Designing an antibody against diphthamide biosynthesis protein 3

This site on diphthamide biosynthesis protein 3 poses a mixed chemical problem. Acidic side chains and an arginine lie near a tyrosine, prolines and cysteine-bearing loops. A binder has to accommodate both kinds of charge, cover nonpolar surface and find partners for exposed backbone groups.

The target sequence is: MAVFHDEVEIEDFEYDAESGTYSYPCPCGDRFLITREDLENGEEVATCPSCSLILRVIYDQEQFMRDEVIAEPVANKELVKC

The starting antibody, a pair of heavy and light variable domains, is: VH: QVQLQESGPGLVKPSETLSLTCTVSGFIDSNSLLHWVRQAPGKGLEWLGVINYKGRAYYNTPFTSRLTISVDTSKNQFSLKLSSVTAADTAVYYCARVEDNRDVHWGQGTLVTVSS VL: EIVLTQSPDFQSVTPKEKVTITCRASQSVGSSLHWYQQKPDQSPKLLIKHASTLESGIPSRFSGSGSGTDFTLTINSLEAEDAATYYCQQTYSLPQTFGQGTKLEIK

In silico complex, binder last:
Amino acid sequence: MAVFHDEVEIEDFEYDAESGTYSYPCPCGDRFLITREDLENGEEVATCPSCSLILRVIYDQEQFMRDEVIAEPVANKELVKC
Amino acid sequence: QVQLQESGPGLVKPSETLSLTCTVSGFIDSNSLLHWVRQAPGKGLEWLGVINYKGRAYYNTPFTSRLTISVDTSKNQFSLKLSSVTAADTAVYYCARVEDNRDVHWGQGTLVTVSS
Amino acid sequence: EIVLTQSPDFQSVTPKEKVTITCRASQSVGSSLHWYQQKPDQSPKLLIKHASTLESGIPSRFSGSGSGTDFTLTINSLEAEDAATYYCQQTYSLPQTFGQGTKLEIK
């Protein structure tokens, strides 16, 4: 079982629209990365290209995977909210 | 030019809490990783922990029960508290800021002596 | 925890000679290994980042090499001002760790 360094809401990531990449600062001096495509495919792990640390990404998979307004009660669909 | 400066008491009694503050002359931004490192006299460097701008911290394993790191971005400060100190905690304490592309700035260090 | 073992612990060196310092990691750290120089009563100064990238402002006589578990810092033609203690640091895993240090003195 991988041990997450932290669990972070996708809203706290910086987004680069040109590359489609979300990033968050890593203690090693690089950044944790996860792409919009990864999120659309249900991925919840952001990784650092320079080190072994990983983040669990908290996001609403249903809302994130669609271009349309979600008509369902999505308030209870947060990925990692305890 | 980014400068970091540690401040706090240089003498702490055994069993009490060591408390230090690091002031960053620039600013702490969303890319900053803020570290504490110490060096006992004549010894090597020991990594204590790291905190980010949102206050998320990770501590070196031996210190998880007695170390607290905190950040106040509005004052451009982050702090260290180490409880229940002994003579083994006598060291020069450094703060450091790490940014993207491993842009690293260290404070000058402050000696804290634990003695009765 | 990843242990970094430096060799040698101490070396006395004649100016203009080549100096080689090694750092061995207890498990792979990829290229997330950095080298610092520390002079007495000073904070550490970054020399080499990511195993081999020379930090801006550091003389070209310093170089680094290696990946995985075996790393080398080289000083090609030692200068008097290079007398210091040198540390390797890994940032591949938390906790971050430092080697025990290598003290260089000038004969």

Nothing here is measured in the laboratory; structures and outcomes alike are computed. Antibody residues are marked heavy or light and numbered sequentially along each chain, rather than by an antibody numbering scheme. Each mutant is made from the best design so far, called the parent, and compared with it.

Light Ser32, in CDR-L1, hydrogen-bonds to the backbone of target Ser50. Would light S32I disrupt binding to the target?

Prediction: Yes, modelled binding is badly disrupted, and the parent stays. The mutant has no reliable placement on the target. Isoleucine lacks the hydroxyl for that bond, and its branched bulk may crowd the target loop.

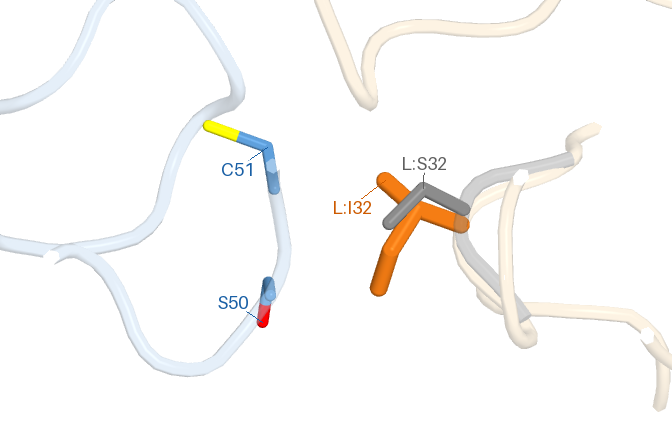
Light S32I overlaid on the parent's pose, with the old side chain gray, the new one orange, and target Ser50 and Cys51 blue. In every panel, a dashed line is a polar contact in that particular model; the text goes by what most predictions agree on, which may be fewer bonds.

Heavy Arg102, in CDR-H3, hydrogen-bonds to the backbone of target Cys28. If heavy R102Y went into the binder, would the complex be more or less stable?

Prediction: More stable, as computed, so this mutant becomes the parent. Heavy Tyr102 trades the old bond for a backbone-to-backbone hydrogen bond with target Gly29. Since that bond uses no side-chain atoms, tyrosine may help indirectly, by letting the loop settle against the target.

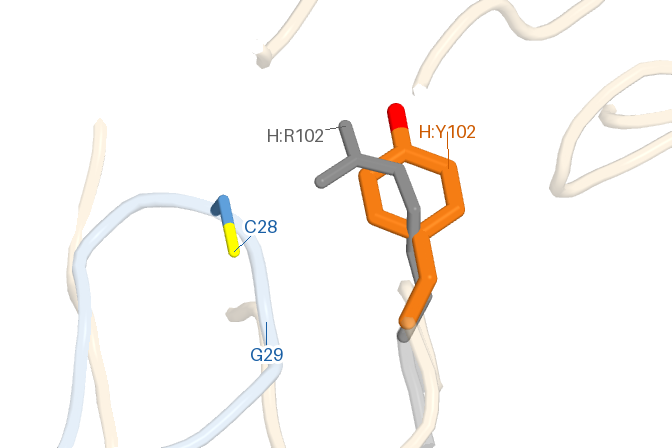
Heavy R102Y beside target Cys28 and Gly29.

Heavy Tyr58, in CDR-H2, rests against target His5. Can you tell whether heavy Y58N improves or worsens binding?

Prediction: It greatly worsens expected binding and is dropped. Heavy Asn58 still touches target His5 and even adds a hydrogen bond to it, so the contacts do not explain the loss. Perhaps a small amide cannot replace the broad face of tyrosine.

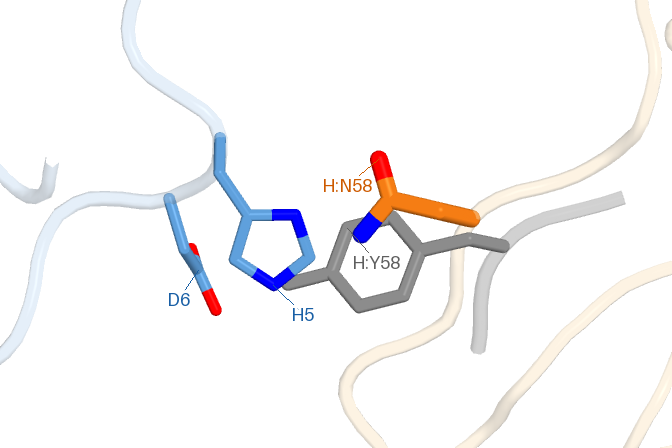
Heavy Y58N beside target His5 and Asp6.

Heavy Asp100, in CDR-H3, lies against target Arg31 and forms a salt bridge with it. What would heavy D100E do to target engagement?

Prediction: Probably much weaker engagement, so aspartate stays. Heavy Glu100 still touches the arginine, but the salt bridge is gone. The charge is unchanged, which suggests that the extra methylene carries the carboxylate out of position.

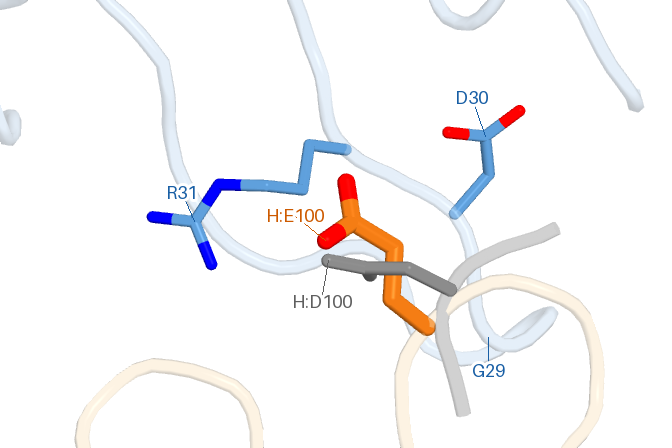
Heavy D100E with target Gly29, Asp30 and Arg31.

Could heavy D100Y, which replaces the same salt-bridging aspartate with an aromatic residue, weaken the interaction?

Prediction: Yes, it is expected to weaken it, and the parent is kept. Heavy Tyr100 leans on target Arg31 but has no charge to pair with it, the likely cost. The contacts leave open why it suffers less than glutamate.

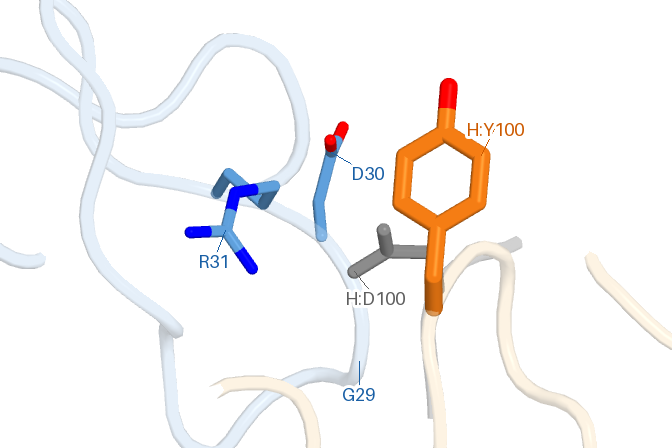
Heavy D100Y with target Gly29, Asp30 and Arg31.

Heavy Y58F removes only the hydroxyl from the ring that meets target His5. Claim: this mutant and the parent bind about equally. True or false?

Prediction: False; the mutant is predicted to bind far worse and is set aside. No trustworthy bound arrangement emerges. A ring alone seems insufficient, although the parent's contacts reveal no specific job for the hydroxyl.

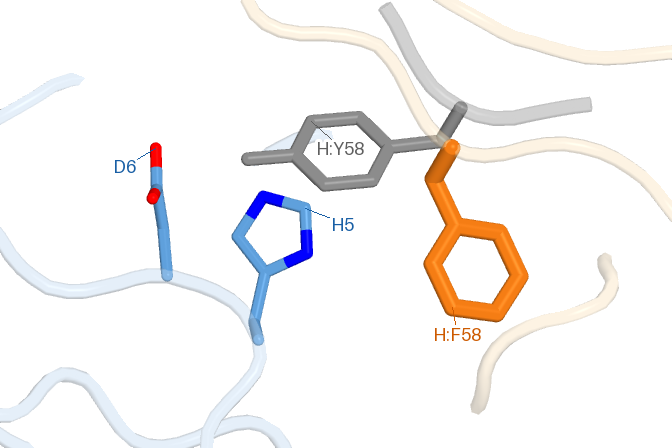
Heavy Y58F near target His5 and Asp6.

Heavy Lys54, in CDR-H2, sits against target Asp12 in a salt bridge. Would heavy K54D disrupt binding?

Prediction: Yes, computed binding is severely disrupted, so lysine stays. The antibody cannot be placed with confidence. Reversing the charge probably turns an attraction into repulsion between two carboxylates.

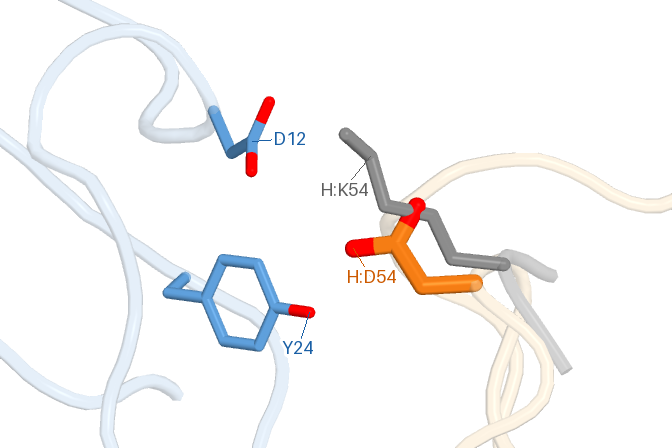
Heavy K54D overlaid on the parent's pose, with target Asp12 and Tyr24.

Heavy Glu99, in CDR-H3, only grazes target Gly29. With heavy E99D in the binder, would the complex be more or less stable?

Prediction: Far less stable, as modelled, and the swap is discarded. The bound position becomes uncertain, which so faint a contact does not explain. Glutamate may support the shape of its own loop in a way the shorter aspartate cannot.

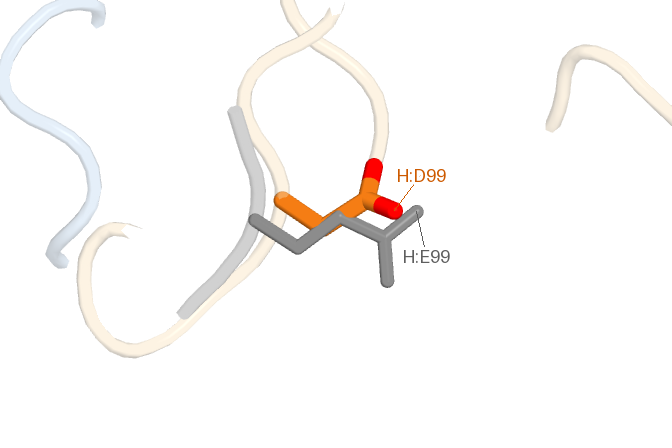
Heavy E99D, with no target residue near enough to be drawn.

Heavy Ser30, in CDR-H1, brushes target Glu14 and Pro25. Light Tyr92, in CDR-L3, lies against target Cys51 and Ser52 and hydrogen-bonds to the latter through its backbone. Does heavy S30E together with light Y92F improve or worsen binding?

Prediction: The pair sharply worsens predicted binding, and neither swap is kept. There is no dependable structure of the complex. The new glutamate might repel target Glu14, or the lost tyrosine hydroxyl might matter, but the two effects cannot be separated.

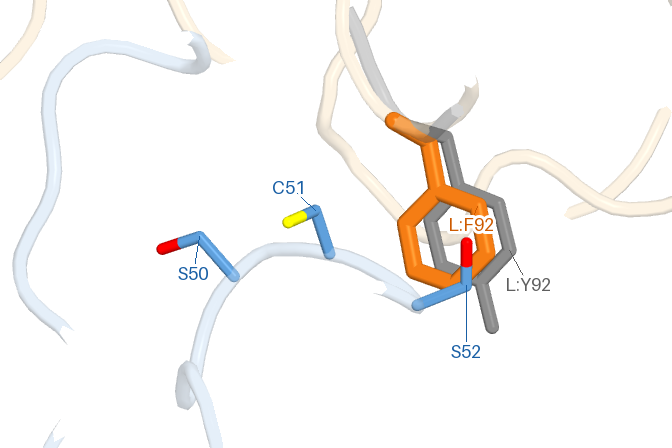
Light Y92F overlaid on the parent's pose, with target Ser50, Cys51 and Ser52.

Heavy Tyr58 contacts target His5, while heavy Asp100 pairs with target Arg31. What would combining heavy Y58N and heavy D100V mean for engagement?

Prediction: Probably much weaker engagement, leaving the parent unchanged. No clear binding mode appears. Heavy Y58N is already costly alone, so the share due to valine is unknown, though it cannot form a salt bridge.

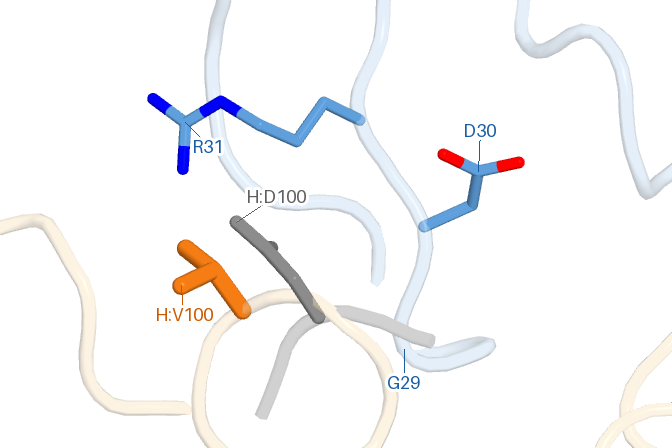
Heavy D100V with target Gly29, Asp30 and Arg31.

Light Leu94, in CDR-L3, nestles against target Pro27 and Leu53. Could light L94H weaken the interaction?

Prediction: Yes, a large weakening is expected, and leucine stays. The mutant finds no convincing position on the target. A flat, polar imidazole is plausibly a poor match for these two nonpolar side chains.

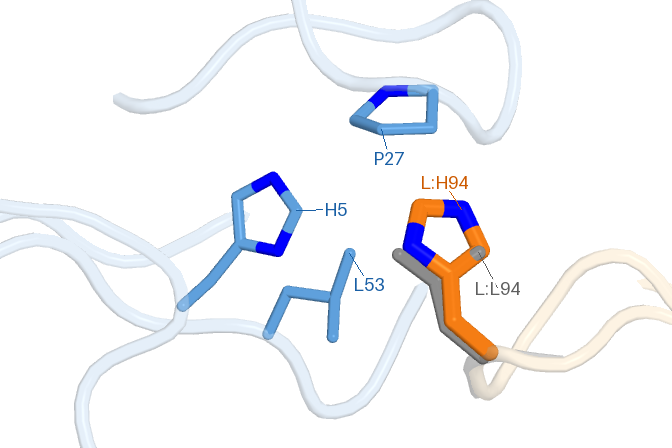
Light L94H overlaid on the parent's pose, with target His5, Pro27 and Leu53.

Heavy Asn52, in CDR-H2, hydrogen-bonds to target Tyr24. Claim: the heavy N52V mutant and the parent bind about equally. True or false?

Prediction: False; the mutant is computed to bind far worse and is dropped. Heavy Val52 touches target Tyr24 and Pro25 but makes no hydrogen bond, and heavy Lys54 loses its contact and salt bridge with target Asp12. The asparagine may therefore position the loop for its neighbour too.

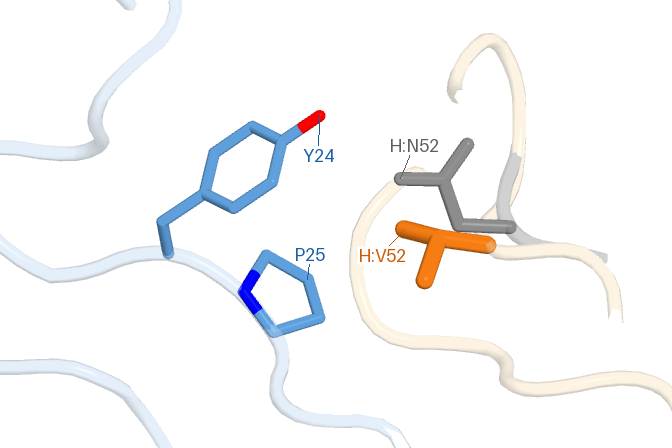
Heavy N52V with target Tyr24 and Pro25, the parent overlaid on the mutant's pose.

Light L94I exchanges the leucine against target Pro27 and Leu53 for its isomer. Would this disrupt binding?

Prediction: Yes, predicted binding is strongly disrupted, and the parent stands. The complex cannot be modelled reliably. With histidine and isoleucine both failing, this position seems to need leucine's shape as well as its nonpolar character.

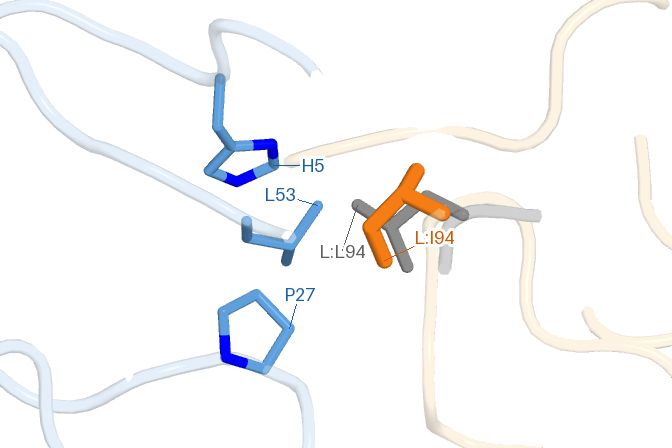
Light L94I near target His5, Pro27 and Leu53.

In CDR-H1, heavy Ser30 skims target Glu14 and Pro25, while heavy Leu33 covers target Pro25, Cys26 and Pro27. If heavy S30Y and heavy L33T went in together, would the complex be more or less stable?

Prediction: More stable, as modelled, and both swaps pass into the new parent. Heavy Tyr30 lies against target Glu14, heavy Thr33 keeps both prolines, and heavy His35 now reaches target Pro27. Meanwhile heavy Asn31 loses its hydrogen bond to target Arg31, and heavy Arg56 loses its close packing with target Asp6. The ring may add buried surface while the smaller threonine allows a closer approach, but neither swap can be credited alone.

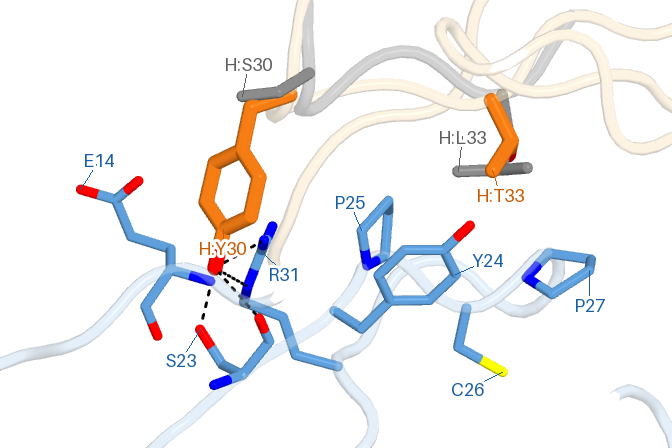
Heavy S30Y and L33T with target Glu14, Ser23 through Pro27, and Arg31.

Heavy Tyr53, in CDR-H2, hydrogen-bonds to the backbone of target Asp12 and touches target Pro25. Can you tell whether heavy Y53W improves or worsens binding?

Prediction: It improves computed binding, and the mutant becomes the parent. Heavy Trp53 gives up the hydrogen bond but spans both target Tyr24 and Pro25. Wider coverage of this nonpolar patch probably outweighs the lost bond.

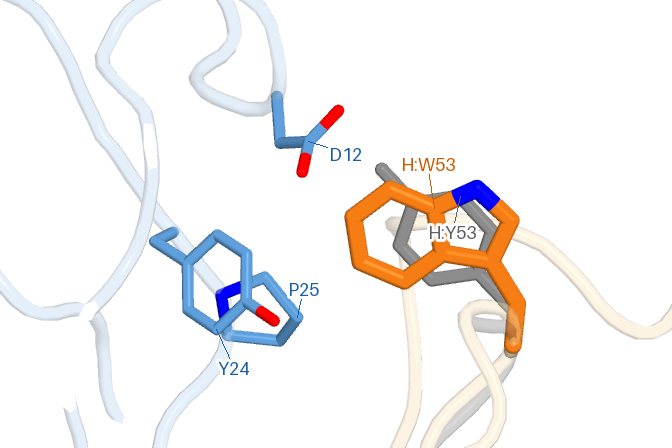
Heavy Y53W with target Asp12, Tyr24 and Pro25.

Heavy Asp100 still forms its salt bridge with target Arg31. What consequence would heavy D100G have for engagement?

Prediction: Probably weaker engagement, so the swap is not kept. Heavy Gly100 makes only a glancing contact with target Gly29. As with glutamate and tyrosine, the missing salt bridge is the likely cause.

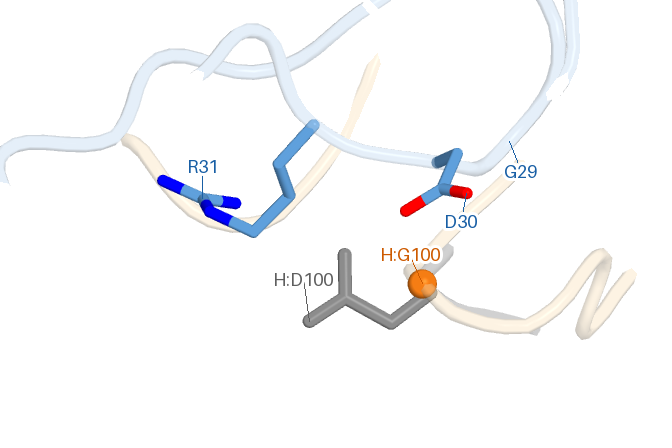
Heavy D100G with target Gly29, Asp30 and Arg31.

Heavy Arg56, in CDR-H2, forms a salt bridge with target Asp6. Could heavy R56N weaken the interaction?

Prediction: Yes, it is expected to weaken it greatly, and arginine stays. Heavy Asn56 hydrogen-bonds to the same aspartate, but the antibody shifts. Heavy Tyr30 loses a backbone hydrogen bond to target Arg31, heavy Thr33 leaves target Pro25, and heavy Trp53 leaves target Tyr24. The long, charged arginine may thus anchor the whole orientation.

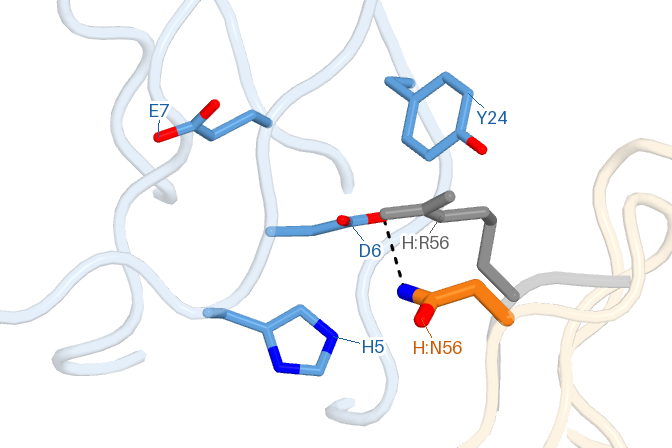
Heavy R56N with target His5, Asp6, Glu7 and Tyr24.

Heavy Y58T puts a small hydroxyl-bearing residue in place of the ring against target His5. Claim: this mutant and the parent bind about equally. True or false?

Prediction: False; the mutant is predicted to bind worse and is dropped. Heavy Thr58 still touches target His5, and heavy Arg56 regains its packing with target Asp6. However, heavy Tyr30 loses its backbone bond to target Arg31, and heavy Thr33 parts from target Pro25. Given asparagine and phenylalanine too, the best fit seems to need both tyrosine's ring and its hydroxyl.

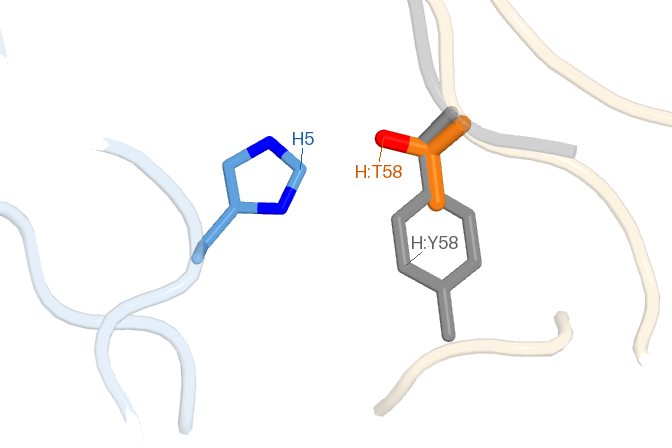
Heavy Y58T beside target His5.

The best design carries heavy S30Y, L33T, Y53W and R102Y with an unchanged light chain. It is predicted to bind far better than the start, and its interface is modelled with confidence.

Its sequence is: VH: QVQLQESGPGLVKPSETLSLTCTVSGFIDYNSTLHWVRQAPGKGLEWLGVINWKGRAYYNTPFTSRLTISVDTSKNQFSLKLSSVTAADTAVYYCARVEDNYDVHWGQGTLVTVSS VL: EIVLTQSPDFQSVTPKEKVTITCRASQSVGSSLHWYQQKPDQSPKLLIKHASTLESGIPSRFSGSGSGTDFTLTINSLEAEDAATYYCQQTYSLPQTFGQGTKLEIK

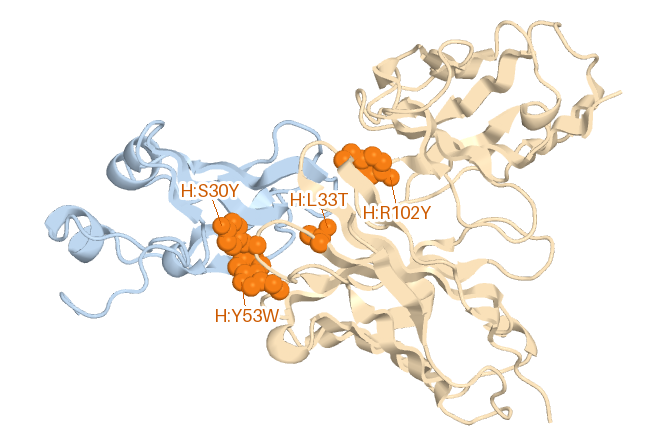
The whole final complex, with the target pale blue, the binder pale orange, and side chains that differ from the start as orange spheres.

What does this target want from a binder? The predictions favor three salt bridges: heavy Lys54 to target Asp12, heavy Arg56 to target Asp6, and heavy Asp100 to target Arg31. They also favor close coverage of target Tyr24, Pro25 and Pro27, with a large aromatic at heavy 53 and leucine at light 94. Heavy Tyr30 and the small heavy Thr33 are favored as a pair, and tyrosine is preferred at heavy 58, against target His5.

Hydrogen bonds complete the modelled interface. Heavy Asn52 meets target Tyr24, the backbone of heavy Tyr102 meets target Gly29, and the small, polar light Ser32 meets the backbone of target Ser50. The predictions argue against removing or reversing the paired charges, and against branched nonpolar residues at heavy 52 or light 32. They also warn against trusting a swap because it looks conservative: heavy D100E, E99D and Y58F and light L94I all carry large predicted losses.